An antibody Fv against an HMA domain-containing protein

The starting design was an antibody Fv that sat on an HMA domain-containing protein with its long CDR-H3 laid along one of the target's strands, CDR-H1 and CDR-H2 against a helix, and the light chain alongside.

Target sequence: MSTQKFKTNIKCGGCISTVTPVLDKTPGIYKWEVDTNNPDKILTIEGDATSEAVIKAVQGAGFTATELKD

Starting design: VH: EVQLVESGGGVVQPGGSLRLSCAASGFTLSDYIMHWVRQAPGKGLEWVSVISDDSEYIYYADSVKGRFSISRDDSKNSLYLQMNSLRTEDTALYYCAKLLSIGIYTDGQPYPEKDVWGQGTTVTVSS VL: QSVLTQPPSASGTPGQRVTISCSGSSSNSAALYINWYQQLPGTAPKLLIYSDNKRASGVPDRFSGSKSGTSASLAISGLQSEDEADYYCAARERGTIWVFGGGTKLTVL

Computed backbone of the complex, before any changes:
């Protein structure tokens, strides 16, 4: 179980309806949050999904994600 | 108005089969991950099965795996649960449900989707 | 797999405060959002609390949720006779599966 953060371009409610089911069905994601008030639209993931799986899920919804390393 | 209506319950003997249906109205079923949840008489809630919006992810509780099959027909806006090899412990009220997202947005977007439950359909398995 | 453990029963008198606990069985339980459901006799479950501590629409503010580590709590202040119900904690685990606690029967004396 880990916390991962991603810079994304997820920016609006209409975009969110596309992203929500994709994140919700991704194996190994236990919870997620998108800080749409942050200029970088930070996606925070709790779970054991790989960063690659998260990035592919976001890409499948039509958006971009770049992992932020500590 | 958003609504889920279950049907197809009944009385069967052990080893029998039933097919449950769940008709959705007021929303497009194909947009959502859908669940079956059951409750045996006098007992708690037990999650049974899930199907993703695109049917690519399907999972079952261990207690029903190999015997139950979840499916959806988006042209009829309906969810199904095929129950085979029924056992007395499968006796329960069966709900279909649209359960909450595990995600949150911070910019004043709508709260996670409301969950929606039907009123349930009763399955009784007795000899 | 995670297990959510609740006391099988709780009780209180009108006007008092009652808490119902929900304990996760693994360290992974700390990462889960805990939801709370109320089930009145003969009805479908009704969402009370989502994402640990957020009240669902139309739920009175005398219902509150909290979470610390693997333990969550539902608190009901100003207890009323209509609060007599079964209460379930629930969480989504590993992708799309859900786990419900065993339920707590609340009696209002």
């Amino acid at each position: 179980m880990s916390t991962q953060k991603f810079k994304t371009n997820i920016k609006c409610g209409g975009c969110i309806s596309t992203v929500t089911p994709v994140l919700d069905k991704t194996p190994g994601i236990y919870k997620w949050e998108v800080d749409t008030n942050n200029p970088d639209k930070i996606l925070t993931i709790e779970g054991d999904a790989t960063s690659e799986a998260v990035i592919k899920a976001v890409q499948g919804a039509g958006f971009t994600a770049t992992e932020l390393k500590d | 108005e958003v609504q889920l209506v279950e049907s197809g319950g009944g009385v069967v003997q052990p080893g029998g089969s039933l097919r449950l249906s769940c008709a959705a109205s007021g929303f497009t079923l194909s947009d959502y991950i859908m669940h079956w949840v059951r409750q045996a008489p006098g007992k708690g809630l037990e999650w049974v099965s899930v199907i993703s919006d695109d049917s690519e992810y399907i999972y079952y509780a261990d207690s029903v795996k190999g015997r139950f099959s979840i499916s959806r027909d988006d042209s009829k806006n309906s969810l199904y649960l095929q129950m085979n090899s029924l056992r007395t412990e499968d006796t329960a009220l069966y709900y279909c449900a649209k359960l909450l997202s595990i995600g949150i947005y911070t910019d004043g977007q709508p709260y996670p989707e409301k969950d929606v439950w039907g009123q349930g359909t009763t399955v009784t398995v007795s000899s | 797999q995670s297990v959510l453990t609740q006391p099988p029963s709780a009780s209180g008198t009108p006007g008092q405060r009652v808490t119902i606990s929900c304990s996760g069985s693994s360290s992974n339980s700390a990462a889960l959002y805990i939801n709370w459901y109320q089930q009145l006799p003969g009805t479908a479950p009704k969402l009370l609390i989502y994402s640990d501590n957020k009240r669902a629409s139309g739920v009175p503010d005398r219902f509150s949720g909290s979470k610390s580590g693997t333990s969550a709590s539902l608190a009901i202040s100003g207890l009323q006779s209509e609060d007599e119900a079964d209460y379930y904690c629930a969480a989504r685990e590993r992708g799309t599966i859900w786990v419900f606690g065993g339920g707590t029967k609340l009696t209002v004396l």

All structures here were computed, and changes in binding were judged by prediction rather than measured at the bench. Binder residues carry H: or L: for heavy or light chain and are numbered sequentially along each; target residues have no prefix.

H:Ile102, H:Ile104 and H:Thr106 paired backbone to backbone with Trp32 and Val34, while H:Tyr105 lay against Ile16, Trp32 and Val34. On the helix, Lys25 formed salt bridges with H:Asp53 and H:Asp54, and Asp24 met H:Ser101 and L:Arg92. This was the first baseline, the best design so far, on which variants were built and against which they were judged.

The first variant combined H:Asp53Asn and H:Ile102Val, and the predicted verdict was an equivalent binder. The neutral asparagine gave up the Lys25 salt bridge and rested on Pro21. Valine kept only Lys31 from isoleucine's broad patch and lost the hydrogen bonds to Asp24 and Trp32. New contacts, including H:Tyr111 with Ser17, may have compensated. Neither change was kept.

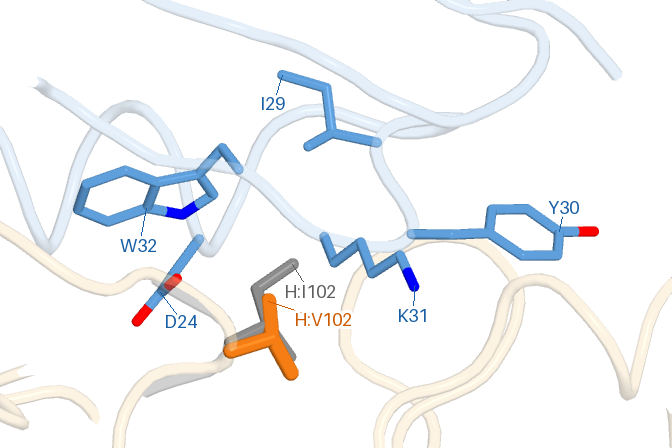
H:Ile102Val, with the old side chain gray, the new one orange, and target residues Asp24 and Ile29 to Trp32 blue. Throughout, dashed lines are the polar contacts of just the one model drawn; the text counts only contacts that most of the models share.

H:Ile104Arg with L:Arg92Lys, assessed against the target, gave no real change in predicted affinity. H:Arg104 preserved the backbone pairing and leaned on Glu33, while L:Lys92 exchanged the Asp24 salt bridge for a hydrogen bond to that residue's backbone. A gain and a loss may have cancelled, and the baseline stood.

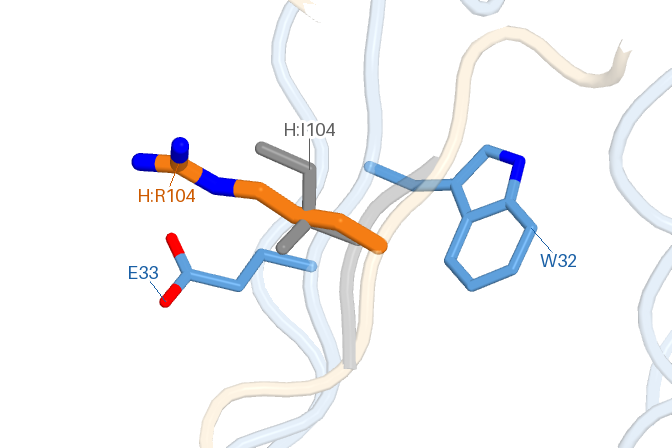
H:Ile104Arg beside target Trp32 and Glu33.

Next came H:Pro110Tyr, whose modelled binding was stronger than the baseline's. Proline at this CDR-H3 position had made no lasting contact, whereas tyrosine reached Gly13 and Ile16, probably extending the nonpolar surface already covered by H:Tyr105. Elsewhere L:Asn28 gained a hydrogen bond to Tyr30, though H:Ile33 left Lys25. This became the baseline.

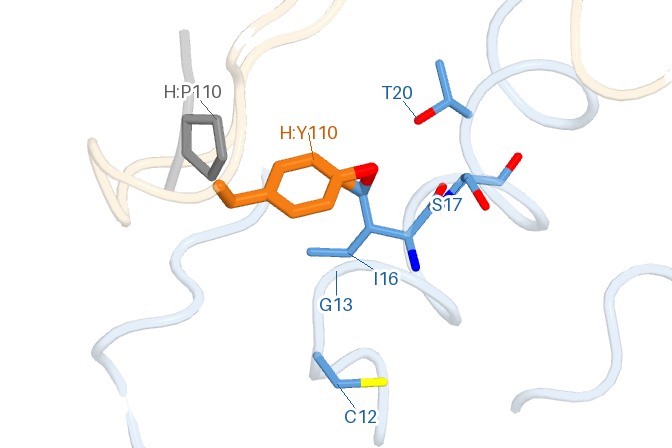
H:Pro110Tyr near target Gly13 and Ile16, with the old binder overlaid on the new pose.

With H:Thr106Ser and L:Ala31Ser in place, predicted binding was weaker than the baseline's. H:Ser106 added hydrogen bonds to Thr36 and Asn37, but L:Ser31 in CDR-L1 touched only Met1 where alanine had also met Tyr30, and H:Tyr110 came off Ile16. The extra hydrogen bonds apparently did not repay the lost packing, and both changes were dropped.

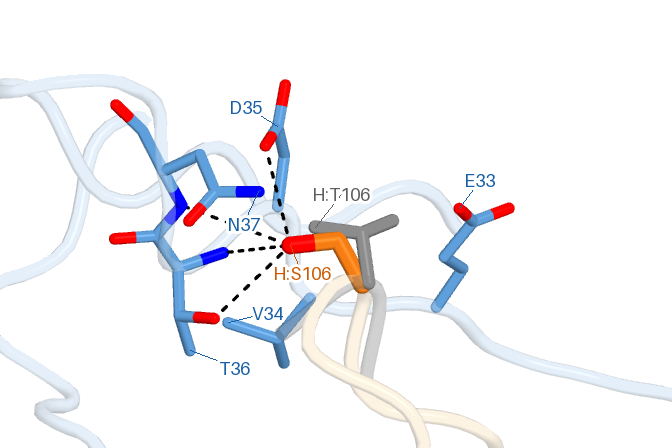
H:Thr106Ser along target residues Glu33 to Asn37.

Put simply, H:Tyr110Pro with L:Leu32Arg was predicted to make the Fv hold less tightly. Restoring proline removed the Gly13 and Ile16 contacts, and arginine lost leucine's hold on Tyr30, although L:Arg94 gained a salt bridge to Asp48. Undoing the tyrosine could explain the result alone, so this discarded pair said little about the arginine.

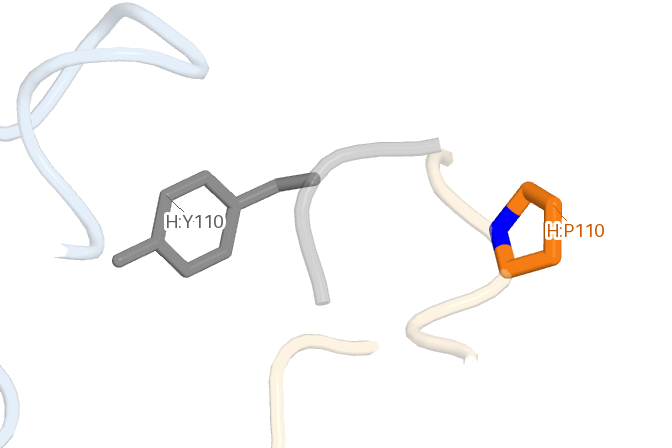
H:Tyr110Pro, with the old binder overlaid on the new pose and no target residue near enough to draw.

For H:Ile102Val with L:Thr96Ile, the computed verdict was an impaired binder. Valine again touched Lys31 in place of Asp24, Ile29 and Trp32, and lost the backbone pairing with Trp32. In CDR-L3, L:Ile96 lay against Lys25 as threonine had. Valine had been tolerated in an earlier pair, so the blame could not be assigned to it alone. The baseline stayed.

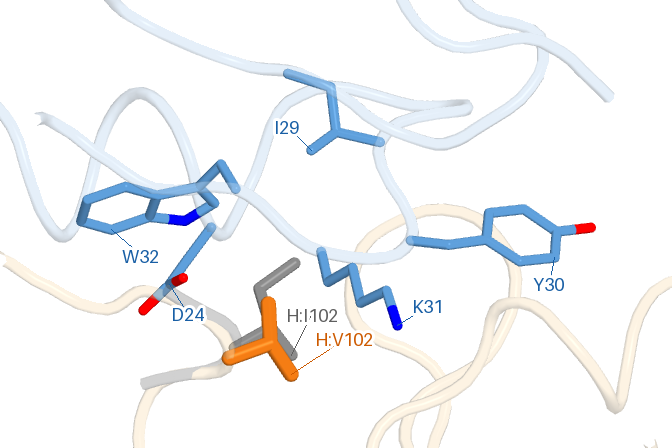
H:Ile102Val among target Asp24, Ile29, Lys31 and Trp32.

L:Thr96Pro, tested alone against the target, showed a loss in predicted affinity and was set aside. Proline kept threonine's contact with Lys25, while H:Ile33 picked up Lys25 and H:Tyr57 picked up Pro27. These contacts did not explain the loss.

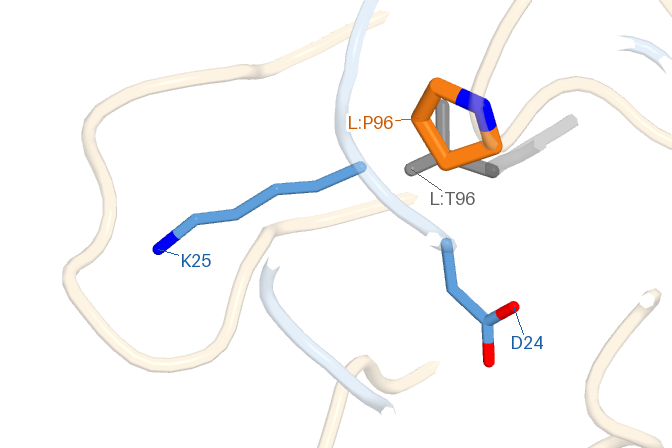
L:Thr96Pro beside target Asp24 and Lys25.

The next variant paired H:Asp107Ser with L:Arg92Lys, and its computed binding was far weaker than the baseline's. Serine bonded to Thr36 through its side chain, where aspartate had used its backbone. Lysine only grazed Asp24 and Tyr30, giving up arginine's packing and salt bridge with Asp24. Its shorter reach may have mattered, but the two changes were not separated, and neither was kept.

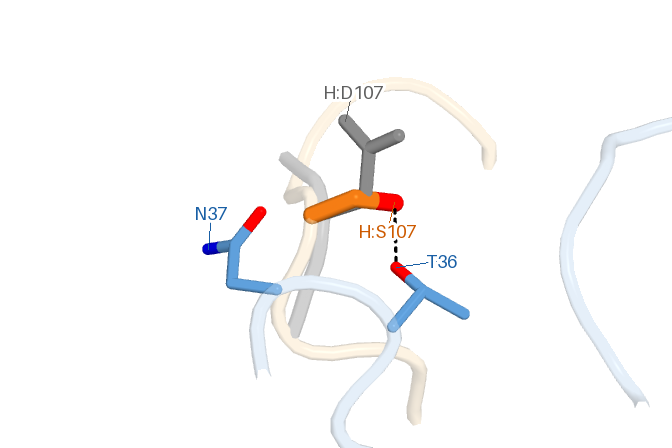
H:Asp107Ser beside target Thr36 and Asn37.

With H:Gly103Gln in place, binding was expected to be far weaker than the baseline's. Glycine had only brushed Asp24 and Trp32, yet the glutamine variant could not be placed on the target with confidence. Lying between two strand-pairing residues, this position may need glycine's small size or backbone freedom. Glycine stayed.

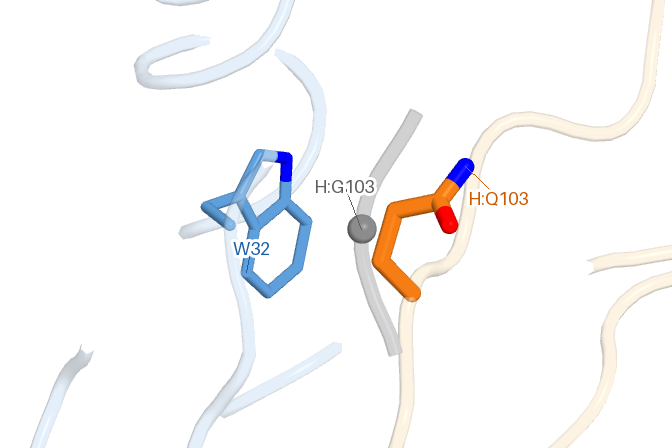
H:Gly103Gln near target Trp32.

In short, L:Leu32Arg with L:Thr96Pro made the Fv hold more tightly in the model. Both kept their predecessors' partners, Tyr30 and Lys25 respectively. Around them, H:Tyr110 gained a hydrogen bond to the Gly13 backbone, and L:Arg92 gained one to the Ile29 backbone while losing its Asp24 salt bridge. Since proline alone had done worse, the arginine evidently helped in its company, perhaps by resettling the light-chain loops. Both entered the baseline.

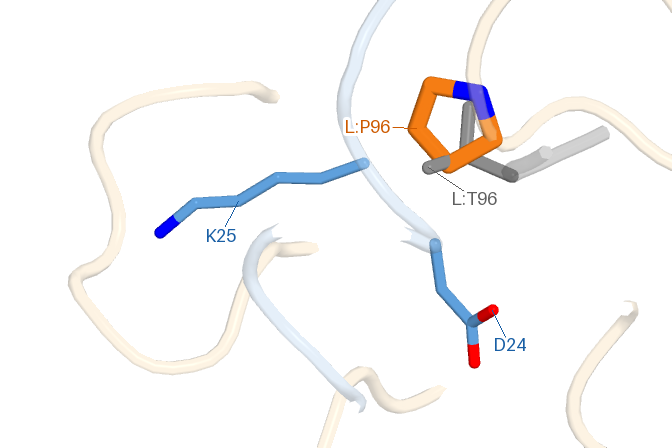
L:Thr96Pro with target Asp24 and Lys25.

On L:Ala31Ile, the predicted verdict was an equivalent binder. Isoleucine lost alanine's contact with Met1, but L:Arg32 took it up, which may have evened things out. The hydrogen bond from H:Tyr110 to Gly13 also went, at no evident cost. Alanine was retained.

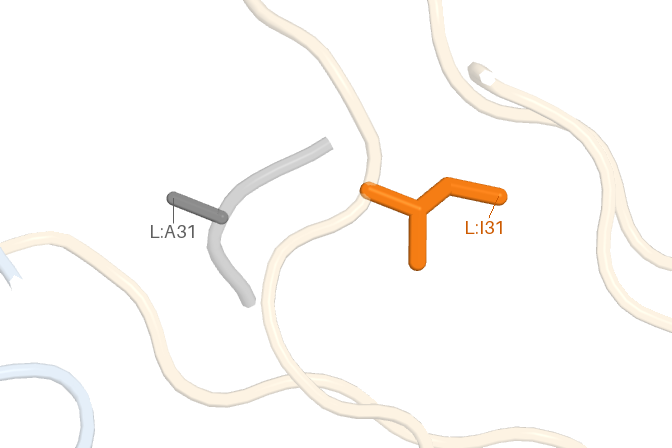
L:Ala31Ile, with the old binder overlaid on the new pose and no target residue within drawing range.

L:Ala31Ser, modelled against the target, gave a large loss in predicted affinity and was dropped. Serine touched Met1 as alanine had, and the lost Gly13 hydrogen bond had also been absent with isoleucine, so the contacts offered no explanation. The position may tolerate bulk better than polarity.

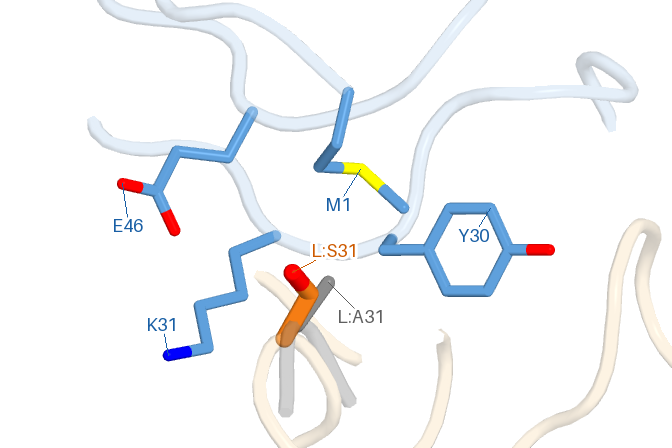
L:Ala31Ser among target Met1, Tyr30, Lys31 and Glu46.

H:Asp107Ser with L:Arg92Lys was then assessed on the current baseline, and its predicted binding was weaker. Lysine kept arginine's bonds to the Asp24 and Ile29 backbones, while serine held Thr36 by its side chain alone. H:Ile102 lost its pairing with Trp32 and H:Thr106 its bond to Thr36, suggesting a loosened CDR-H3. The pair was again left out.

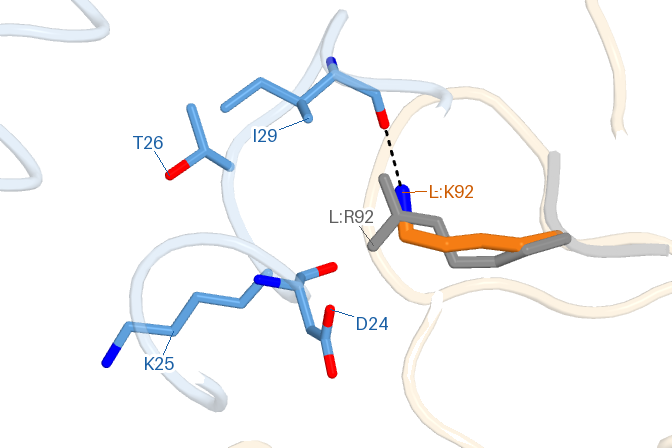
L:Arg92Lys near target Asp24, Lys25, Thr26 and Ile29.

With H:Tyr57Asp and H:Ser101Asn in place, modelled binding fell below the baseline's. H:Asp57 in CDR-H2 added a salt bridge to its contact with Lys25, but H:Asn101 lost serine's hydrogen bond to Asp24 and rested on Thr20. Another acid may have offered little to a lysine already supplied with them. Neither change was carried forward.

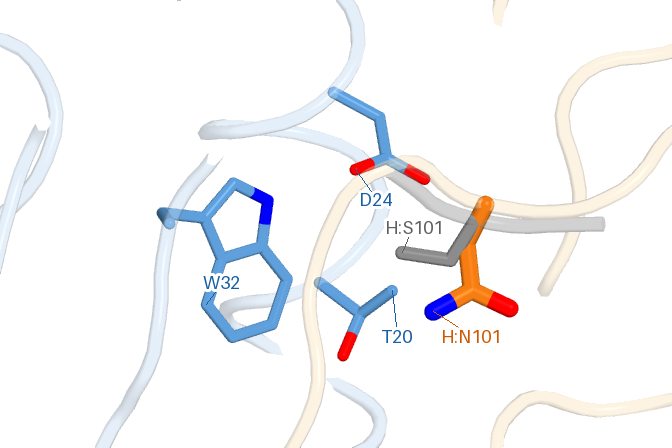
H:Ser101Asn among target Thr20, Asp24 and Trp32.

Put plainly, H:Ile104Arg with H:Lys114Glu was predicted to tighten the Fv's hold. Arginine kept isoleucine's backbone pairing and Glu33 contact and added a salt bridge to Glu33, while H:Asp107 reached Cys12. Neither residue at H:114 made a lasting target contact. The salt bridge was a plausible cause, but arginine had brought no net gain in an earlier pair, and glutamate may have acted through the loop's shape or charge. Both were kept.

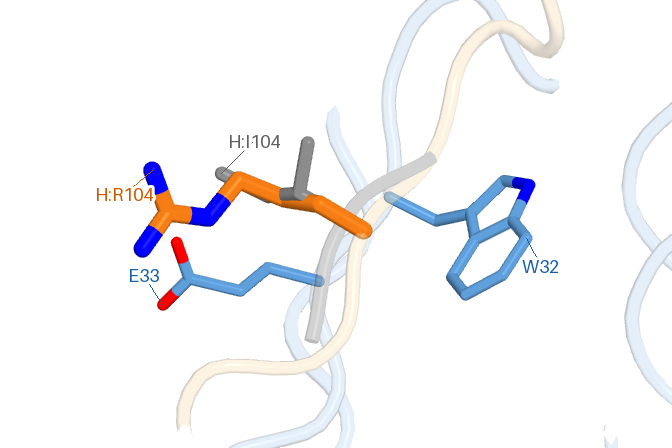
H:Ile104Arg with target Trp32 and Glu33.

That variant was the best overall, carrying H:Ile104Arg, H:Pro110Tyr, H:Lys114Glu, L:Leu32Arg and L:Thr96Pro. Its predicted binding was far better than the starting design's, though the modelled interface was only moderately confident.

Final design: VH: EVQLVESGGGVVQPGGSLRLSCAASGFTLSDYIMHWVRQAPGKGLEWVSVISDDSEYIYYADSVKGRFSISRDDSKNSLYLQMNSLRTEDTALYYCAKLLSIGRYTDGQYYPEEDVWGQGTTVTVSS VL: QSVLTQPPSASGTPGQRVTISCSGSSSNSAARYINWYQQLPGTAPKLLIYSDNKRASGVPDRFSGSKSGTSASLAISGLQSEDEADYYCAARERGPIWVFGGGTKLTVL

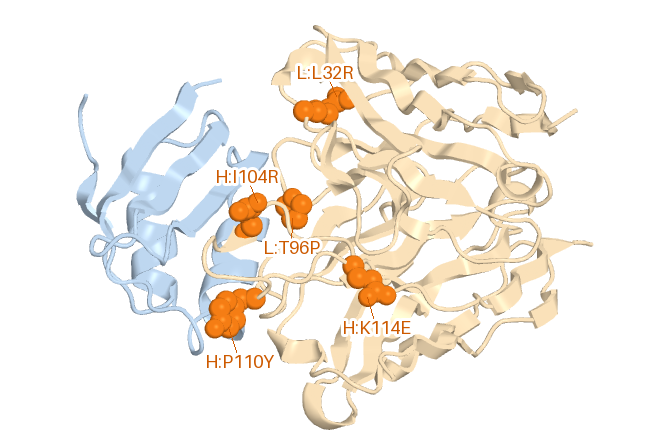
The whole final complex, with the target pale blue, the binder pale orange, and side chains that differ from the start as orange spheres.

Against this target, the predictions favored a CDR-H3 paired with the backbone of Trp32 and Val34, with isoleucine at H:102 for broad packing, glycine at H:103, and arginine at H:104 facing Glu33, alongside glutamate at H:114. Tyrosines at H:105 and H:110 covered Ile16, and the polar H:Thr106 and H:Asp107 held Asp35 and Thr36. On the helix, the favored design offered Lys25 acids at H:53 and H:54, and Asp24 a small hydroxyl at H:101. In the light chain it kept a nonpolar residue at L:31 and arginines at L:92 and L:94, the latter bridging to Asp48.

The predictions argued most clearly against glutamine at H:103 and serine at L:31, and against proline at L:96 without arginine at L:32. They also disfavored shortening H:Asp107 and L:Arg92 together, and added polar bonds were no assurance of a gain when existing contacts were lost.